User: The target is a MoaD family protein, or possibly one domain of it: MIVKVKAFANLRKVFGGEMKVNLKEGAVLKDLLSPVFLPPKAAEAIIDNRSGNIKPSILILKNGRNIRFLGGLLAELEDGDEVSIFPPIGGG
The starting binder is an antibody Fv: VH: QVQLVQSGAEVKKPGASVKVSCKASGYTFAFYFLHWVRQAPGQGLEWMGYIFPVLGITKYNEKFKGKATMTSDTSASTAYMELSSLRSDDTAVYYCAREGNYDVSMDYWGQGTTVTVSS VL: DIVMTQSPSTLSASVGDRVTITCKASQSIGSVVAWYQQKPGKAPKLLISDATNLQSGVPSRFSGSGSGTEFTLTISSLQPDDFATYFCQQITDDTSTFGQGTKLEIK

A model of the two together, with the target as the first chain:
Amino acid sequence: MIVKVKAFANLRKVFGGEMKVNLKEGAVLKDLLSPVFLPPKAAEAIIDNRSGNIKPSILILKNGRNIRFLGGLLAELEDGDEVSIFPPIGGG
Amino acid sequence: QVQLVQSGAEVKKPGASVKVSCKASGYTFAFYFLHWVRQAPGQGLEWMGYIFPVLGITKYNEKFKGKATMTSDTSASTAYMELSSLRSDDTAVYYCAREGNYDVSMDYWGQGTTVTVSS
Amino acid sequence: DIVMTQSPSTLSASVGDRVTITCKASQSIGSVVAWYQQKPGKAPKLLISDATNLQSGVPSRFSGSGSGTEFTLTISSLQPDDFATYFCQQITDDTSTFGQGTKLEIK
Repeated sequence: MIVKVKAFANLRKVFGGEMKVNLKEGAVLKDLLSPVFLPPKAAEAIIDNRSGNIKPSILILKNGRNIRFLGGLLAELEDGDEVSIFPPIGGG
Repeated sequence: QVQLVQSGAEVKKPGASVKVSCKASGYTFAFYFLHWVRQAPGQGLEWMGYIFPVLGITKYNEKFKGKATMTSDTSASTAYMELSSLRSDDTAVYYCAREGNYDVSMDYWGQGTTVTVSS
Repeated sequence: DIVMTQSPSTLSASVGDRVTITCKASQSIGSVVAWYQQKPGKAPKLLISDATNLQSGVPSRFSGSGSGTEFTLTISSLQPDDFATYFCQQITDDTSTFGQGTKLEIK
């Protein structure tokens, strides 16, 4: 399945803009955010290496919905999904 | 320091409309959900809906669909809520509030805008 | 729709008392519950997020607990500044519901 990843503000520098990622059926958000699919600097910008959780002030939306309400890192992904990632500061 | 500063009190007649503003400072307005909450005199808090400015996403409490219209101007860091076809039971204090990105709660509130609808 | 029912509606207490306010959900919910304090003529102030997370700058005498259907705000030693109205809130990306409020009054 193909999932689109969009990063905003200074995160665009580490994502290289919009990305399309090919994942196995049944993949979850954690799989998408792994170093297997993301550049190392992108993963470091989003994930707290100590806890393995998303960094506190990073906002992640799946199709416009906060993943906090969709299972967090276990949020299910489907073909054609769009994942948007926002830093706390808009490129200041 | 995060601040939400709302427009001043309004007195309106039934059938009129009103547009309340909420100007944000101290954070990146476009990247946070912003909510509207009303409080009728002597009553509790009632959630009206939210806007996510950078993507233009809105969600309304079904009760206020057709009554309220939420918009934003990202370049001015300002959210707006317009109430149409005002009735006396629309008399309330209207708050804007920011949703925190980590703990999806309303961590900062505007001072409130009193809208009074009287004949 | 989820209904949040607070009890008591009014609570009379003295400075130094331990007070507890309860909020019940009409169905099981996760921990996305917040507590707010509101003084007359002022906007609500966030005290507790995620049922238990004390906000920065909120005195440690405030605490939250609960999960599922029952959530509790506790003030361990009531201070003069704590006389106010308290609201719980459940939060989703679709709807949000406040409890009806608990007015904490001086005895």
What does the site look like?

Expert: It combines a hydrophobic patch on the target's strands (F8, L59, L61, F86), surrounding loops, and a basic flank where R65 lies near the helical R68 and F69. The antibody's heavy chain (HC) covers the patch and reaches the flank, where the light chain (LC) joins it. Binder residues carry HC or LC and are numbered sequentially along each chain; unprefixed residues are the target's. Every structure and binding effect here is computed, not measured.

User: Would HC N101W be expected to bind less well than the starting design?

Expert: Yes, far weaker binding is predicted. HC N101, in CDR-H3, rests against S57 and L59, whereas the tryptophan variant cannot be placed reliably. The indole may be too bulky for this spot. The start remains the incumbent, the best design so far.

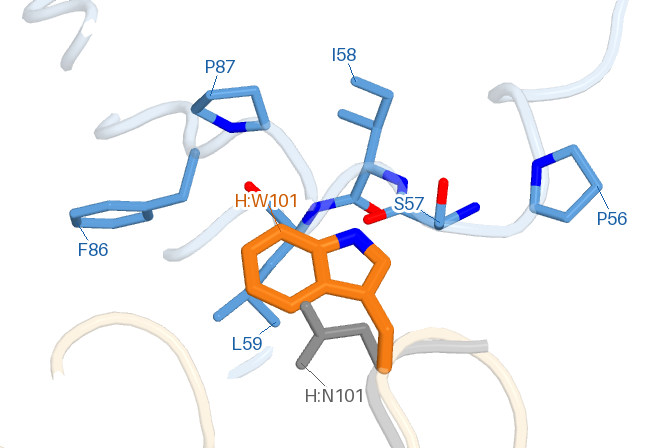
HC N101W overlaid on the earlier pose near S57 and L59, with the old side chain gray, the new one orange and target residues blue. The close-ups each come from a single predicted structure, whose polar contacts are dashed; the text counts only contacts that most of the models share.

User: Judge LC V32F: does binding drop?

Expert: No, predicted binding climbs, and this becomes the incumbent. In CDR-L1, valine touches only F69, while phenylalanine reaches R68 too. A broad ring plausibly suits both the aromatic neighbour and the arginine's long side chain.

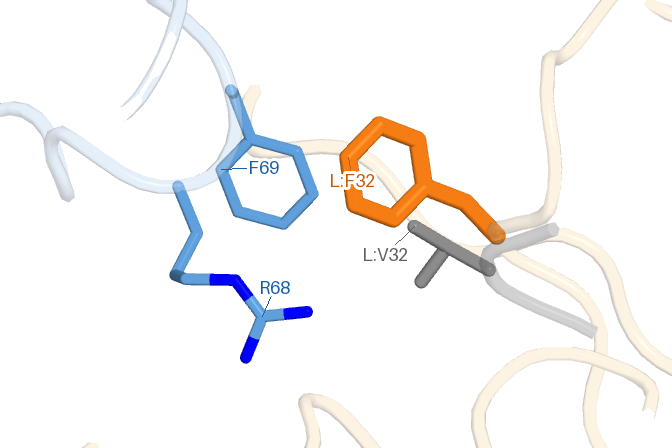
LC V32F beside target R68 and F69.

User: How does HC N101H compare with the incumbent in affinity?

Expert: It is predicted to outperform the incumbent and is carried forward. Like asparagine, histidine hydrogen-bonds to the S57 backbone and lies against S57 and L59. The unchanged contacts don't explain the gain, though a compact polar ring may fill the space better without tryptophan's bulk.

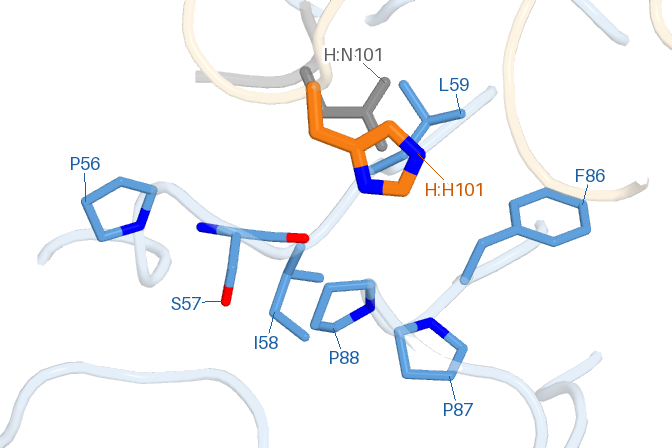
HC N101H with target S57, L59 and F86.

User: State how HC F33V/LC D93W alters the interaction.

Expert: The modelled interaction is greatly diminished, so neither mutation stays. In the incumbent, HC F33 of CDR-H1 covers L61, and LC D93 of CDR-L3 forms a salt bridge with R65 while touching F69. The variant has no dependable pose. Shrinking the ring or removing the charge could each hurt, and this round cannot separate them.

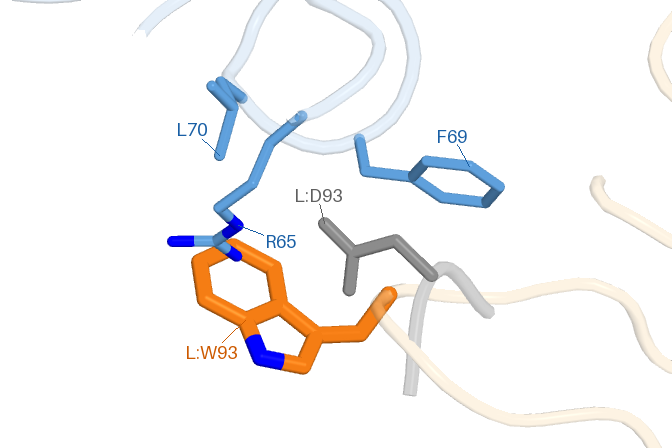
LC D93W overlaid on the earlier pose near target R65, F69 and L70.

User: Would HC L55I/LC F32H be expected to bind less well?

Expert: Yes, much weaker binding is expected, and the incumbent stands. HC L55, in CDR-H2, normally meets F86, and LC F32 meets R68 and F69. No trustworthy placement emerges for the variant. Altered branching at the first position or a more polar ring at the second might be responsible.

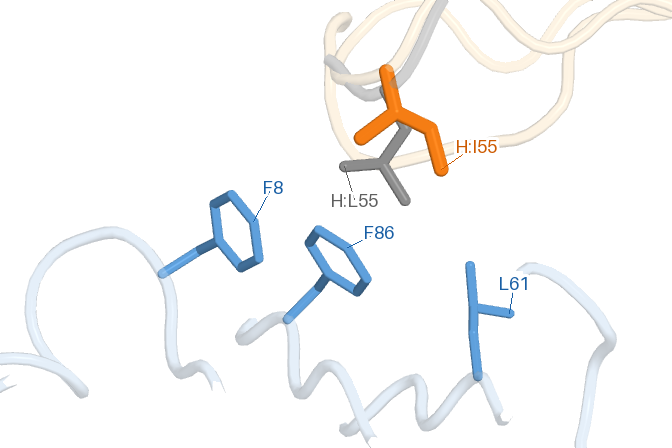
HC L55I near target F8, L61 and F86.

User: Judge HC Y102F: does binding fall?

Expert: No, it holds steady in the prediction, and tyrosine stays. Either CDR-H3 residue leans on P56 and uses its own backbone to hydrogen-bond with R68 and the P56 backbone. The hydroxyl therefore seems dispensable.

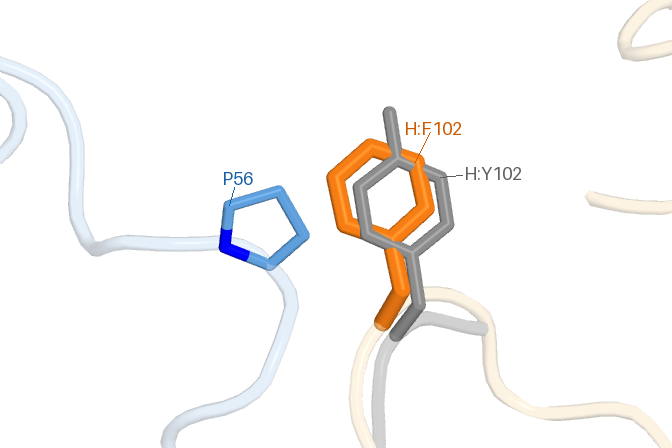
HC Y102F beside target P56.

User: I would like to know how LC I91E compares in affinity.

Expert: Its predicted affinity falls short, so it is dropped. In CDR-L3, isoleucine grazes F69 and glutamate contacts it more fully, but the neighbours rearrange. R65 takes up with LC D94 and the LC T92 backbone, LC D93 loses both R65 and F69, and HC I57 leaves G64. The added charge seems to favor a poorer arrangement.

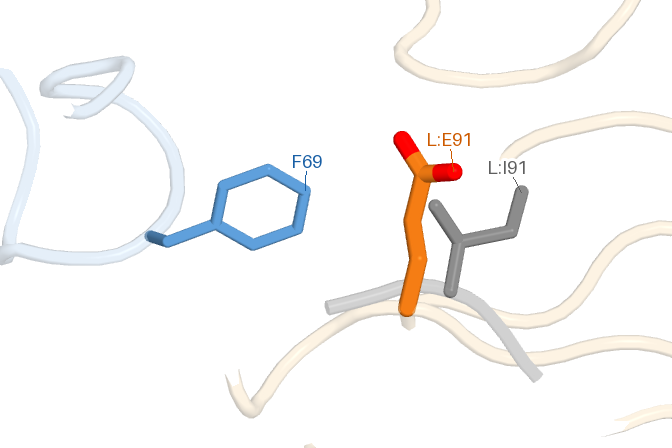
LC I91E beside target F69.

User: State what HC L55K does to the interaction.

Expert: The computed interaction is diminished, and leucine is retained. Lysine gives up F86 for a salt bridge with E82 and a hydrogen bond to S84, while LC I91 settles against F69. These polar links apparently fail to repay the lost hydrophobic contact, perhaps because water competes for them.

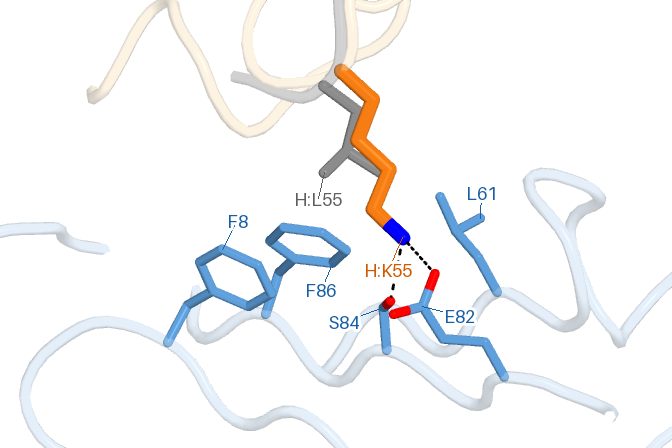
HC L55K with target E82, S84 and F86.

User: Would weaker binding be expected from HC H101A/LC T92I?

Expert: Yes, far weaker binding is predicted, and both are discarded. The variant's pose is uncertain. Alanine removes the ring that sits against S57 and L59, whereas LC T92, in CDR-L3, only brushes F69. That makes the histidine's loss the likelier cause, though it is not isolated.

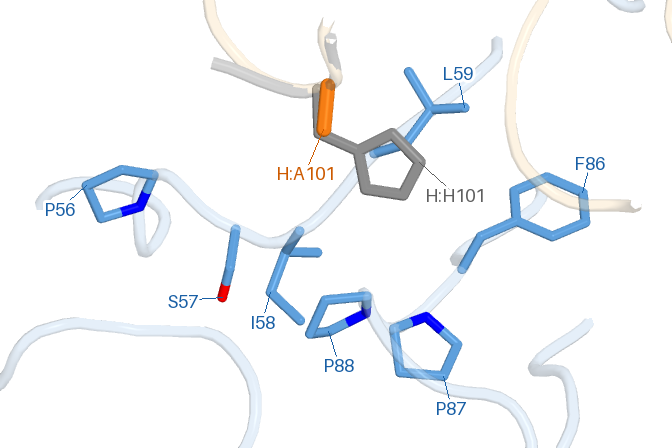
HC H101A overlaid on the earlier pose near target S57 and L59.

User: Judge HC I57T/HC D103Y: does binding drop?

Expert: Yes, predicted binding drops, leaving the incumbent in place. In CDR-H2, threonine loses isoleucine's contact with G64. In CDR-H3, tyrosine trades aspartate's salt bridge with R68 for a glancing touch. HC H101 also stops packing against S57. Any of these losses could contribute.

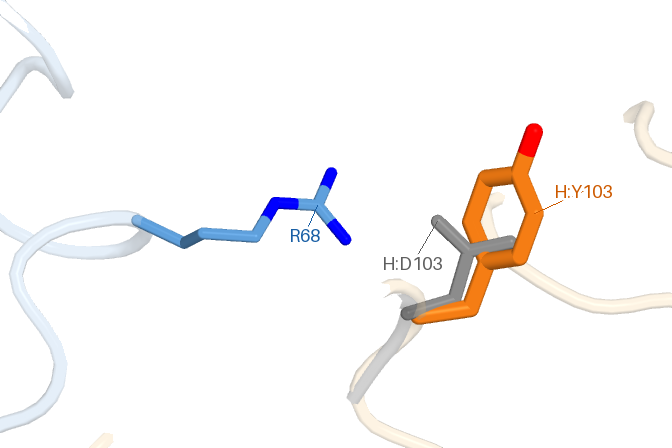
HC D103Y beside target R68.

User: How does HC Y102K/LC D94E compare with the incumbent?

Expert: It outperforms it in predicted affinity and takes its place. Lysine preserves the P56 contact and both backbone hydrogen bonds. In CDR-L3, LC D94 has no stable partner, while the longer glutamate just reaches R65. That approach of opposite charges may help, but neither mutation can claim the gain alone.

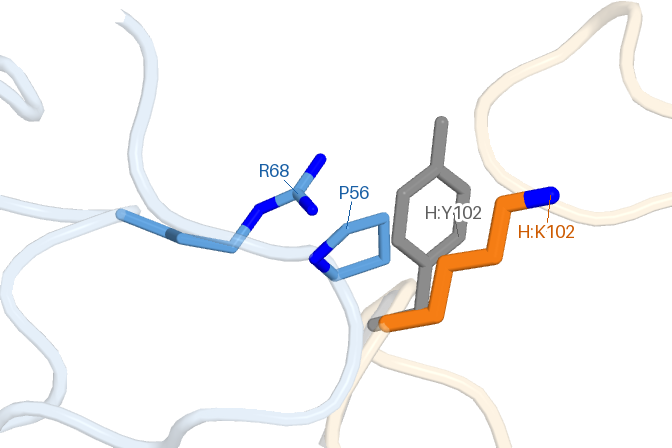
HC Y102K with target P56 and R68.

User: State how HC V54A/HC K102Y changes the interaction.

Expert: It leaves the modelled interaction about the same, so the incumbent stays. Alanine, in CDR-H2, keeps F86 but loses F8. Tyrosine still touches P56 and bonds to R68, though the backbone bond to P56 is gone. Both positions appear tolerant, unless their effects cancel.

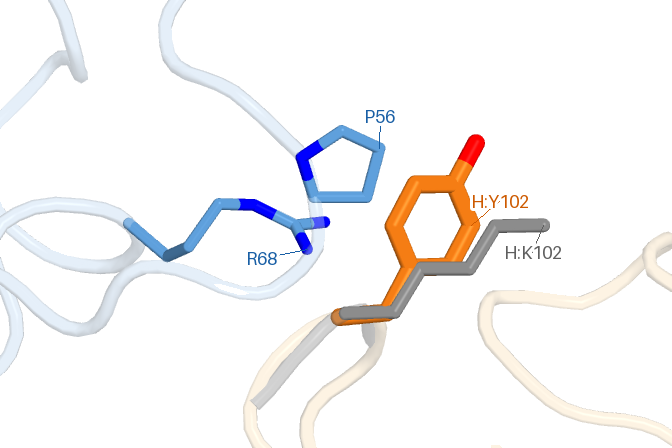
HC K102Y with target P56 and R68.

User: Is LC F32M/LC I91E predicted to bind less well?

Expert: Yes, weaker binding is expected, and neither is kept. Methionine retains the ring's contacts with R68 and F69. Glutamate presses closer to F69 and LC E94 to R65, but LC D93 again loses both partners. This echoes LC I91E alone and leaves methionine's effect unresolved.

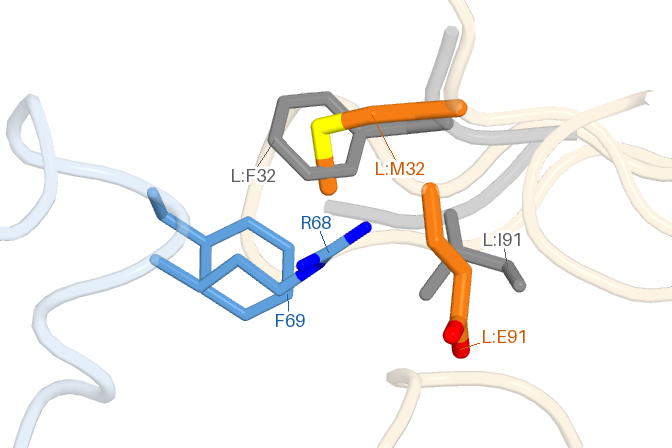
LC F32M/LC I91E beside target R68 and F69.

User: Judge HC L55I by itself: does binding drop?

Expert: Yes, it is predicted to drop, so leucine remains. Both isomers touch F86, and the contacts don't explain the difference; branching nearer the backbone may fit less well. The steeper fall when paired with LC F32H suggests that mutation also hurts, although the incumbents differ.

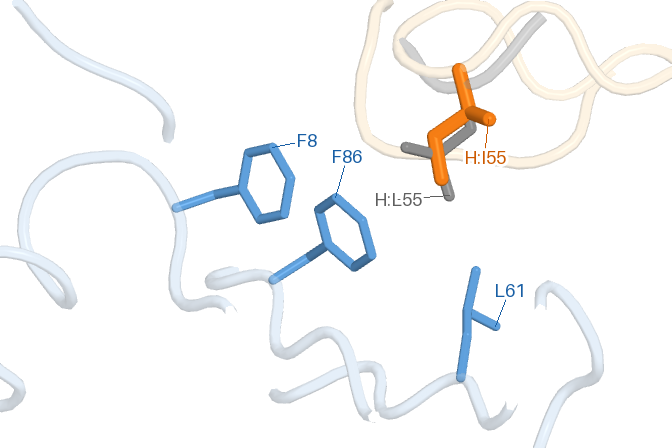
HC L55I among target F8, L61 and F86.

User: I would like to know how HC G100A/LC T92S compares in affinity.

Expert: It is computed to outperform the incumbent, and both mutations carry forward. Neither glycine nor alanine at this CDR-H3 position contacts the target consistently, and serine skims F69 as threonine does. The contacts offer no explanation. Alanine might stiffen the loop, but this round does not isolate it.

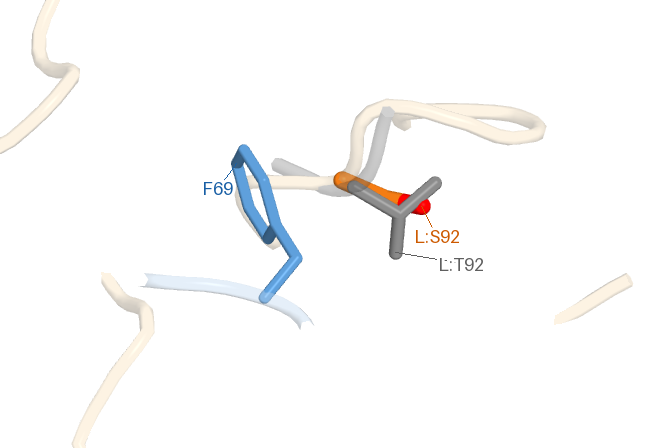
LC T92S beside target F69.

User: State how LC D93P alters the interaction.

Expert: The predicted interaction is diminished, and aspartate stays. Proline keeps the F69 contact but cannot form the salt bridge with R65, and HC V54 picking up F8 does not compensate. The charge probably matters, though proline may also distort the loop.

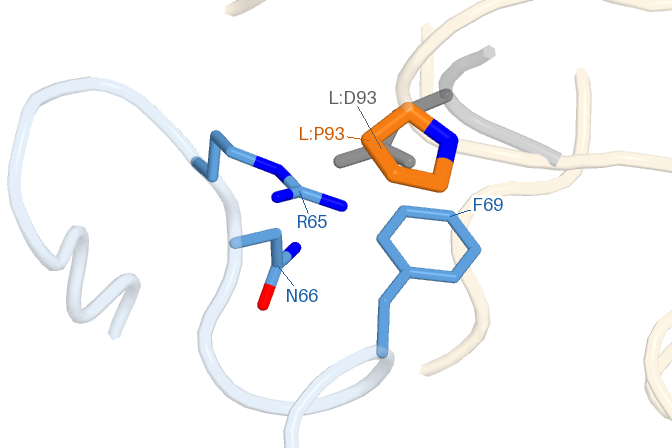
LC D93P with target R65, N66 and F69.

User: Would HC Y32N/HC V54P be expected to bind less well?

Expert: Yes, weaker binding is predicted, so the pair is set aside. In CDR-H1, tyrosine's faint contact with P88 gives way to asparagine's with I89, and HC T28 and HC F31 both lose their hold on I89. Proline still meets F86, as valine does. A shifted CDR-H1 is a plausible cause, and either mutation could produce it.

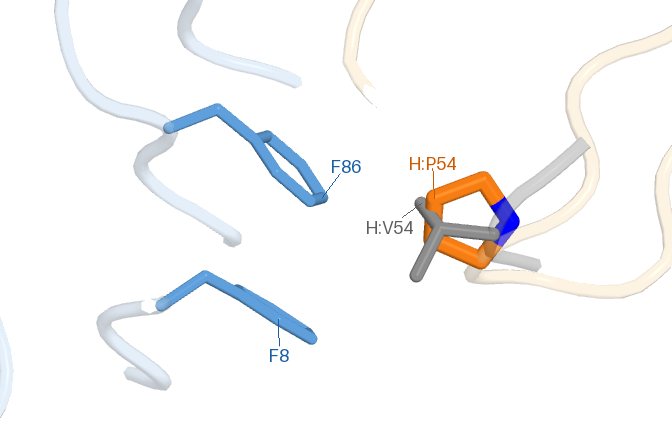
HC V54P near target F8 and F86.

User: Which design is best overall, and what does this target want?

Expert: The best carries HC G100A/N101H/Y102K and LC V32F/T92S/D94E. It is predicted to bind far better than the start, with a confidently modelled interface.
Its sequence is: VH: QVQLVQSGAEVKKPGASVKVSCKASGYTFAFYFLHWVRQAPGQGLEWMGYIFPVLGITKYNEKFKGKATMTSDTSASTAYMELSSLRSDDTAVYYCAREAHKDVSMDYWGQGTTVTVSS VL: DIVMTQSPSTLSASVGDRVTITCKASQSIGSFVAWYQQKPGKAPKLLISDATNLQSGVPSRFSGSGSGTEFTLTISSLQPDDFATYFCQQISDETSTFGQGTKLEIK

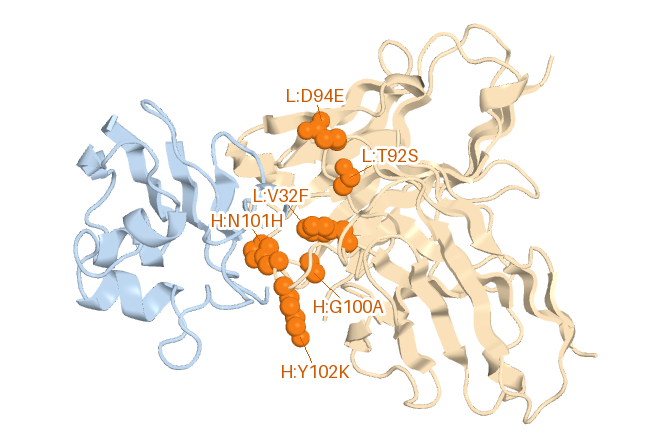
The final complex, with the target pale blue, the binder pale orange and side chains that differ from the start as orange spheres.

The predictions favor hydrophobic cover for the strands and nearby loops: rings at HC F31, HC F33 and HC F52, leucine at HC 55 against F86, and HC I57 against G64. Of these, HC F31 and HC F52 are supported by contacts alone. At HC 101 they favor histidine, a modest polar ring that bonds to the S57 backbone. HC 102 bonds through its own backbone and appears to accept tyrosine, phenylalanine or lysine.

On the basic flank, they favor phenylalanine at LC 32 against R68 and F69, with acids facing the arginines. LC D93 and LC E94 both bridge to R65 in the final model, and HC D103 pairs with R68 in an earlier one.

They disfavor tryptophan at HC 101, lysine or isoleucine at HC 55, glutamate at LC 91 and proline at LC 93. New contacts appear to be a poor trade when they cost the leucine's packing against F86 or the salt bridge between LC D93 and R65.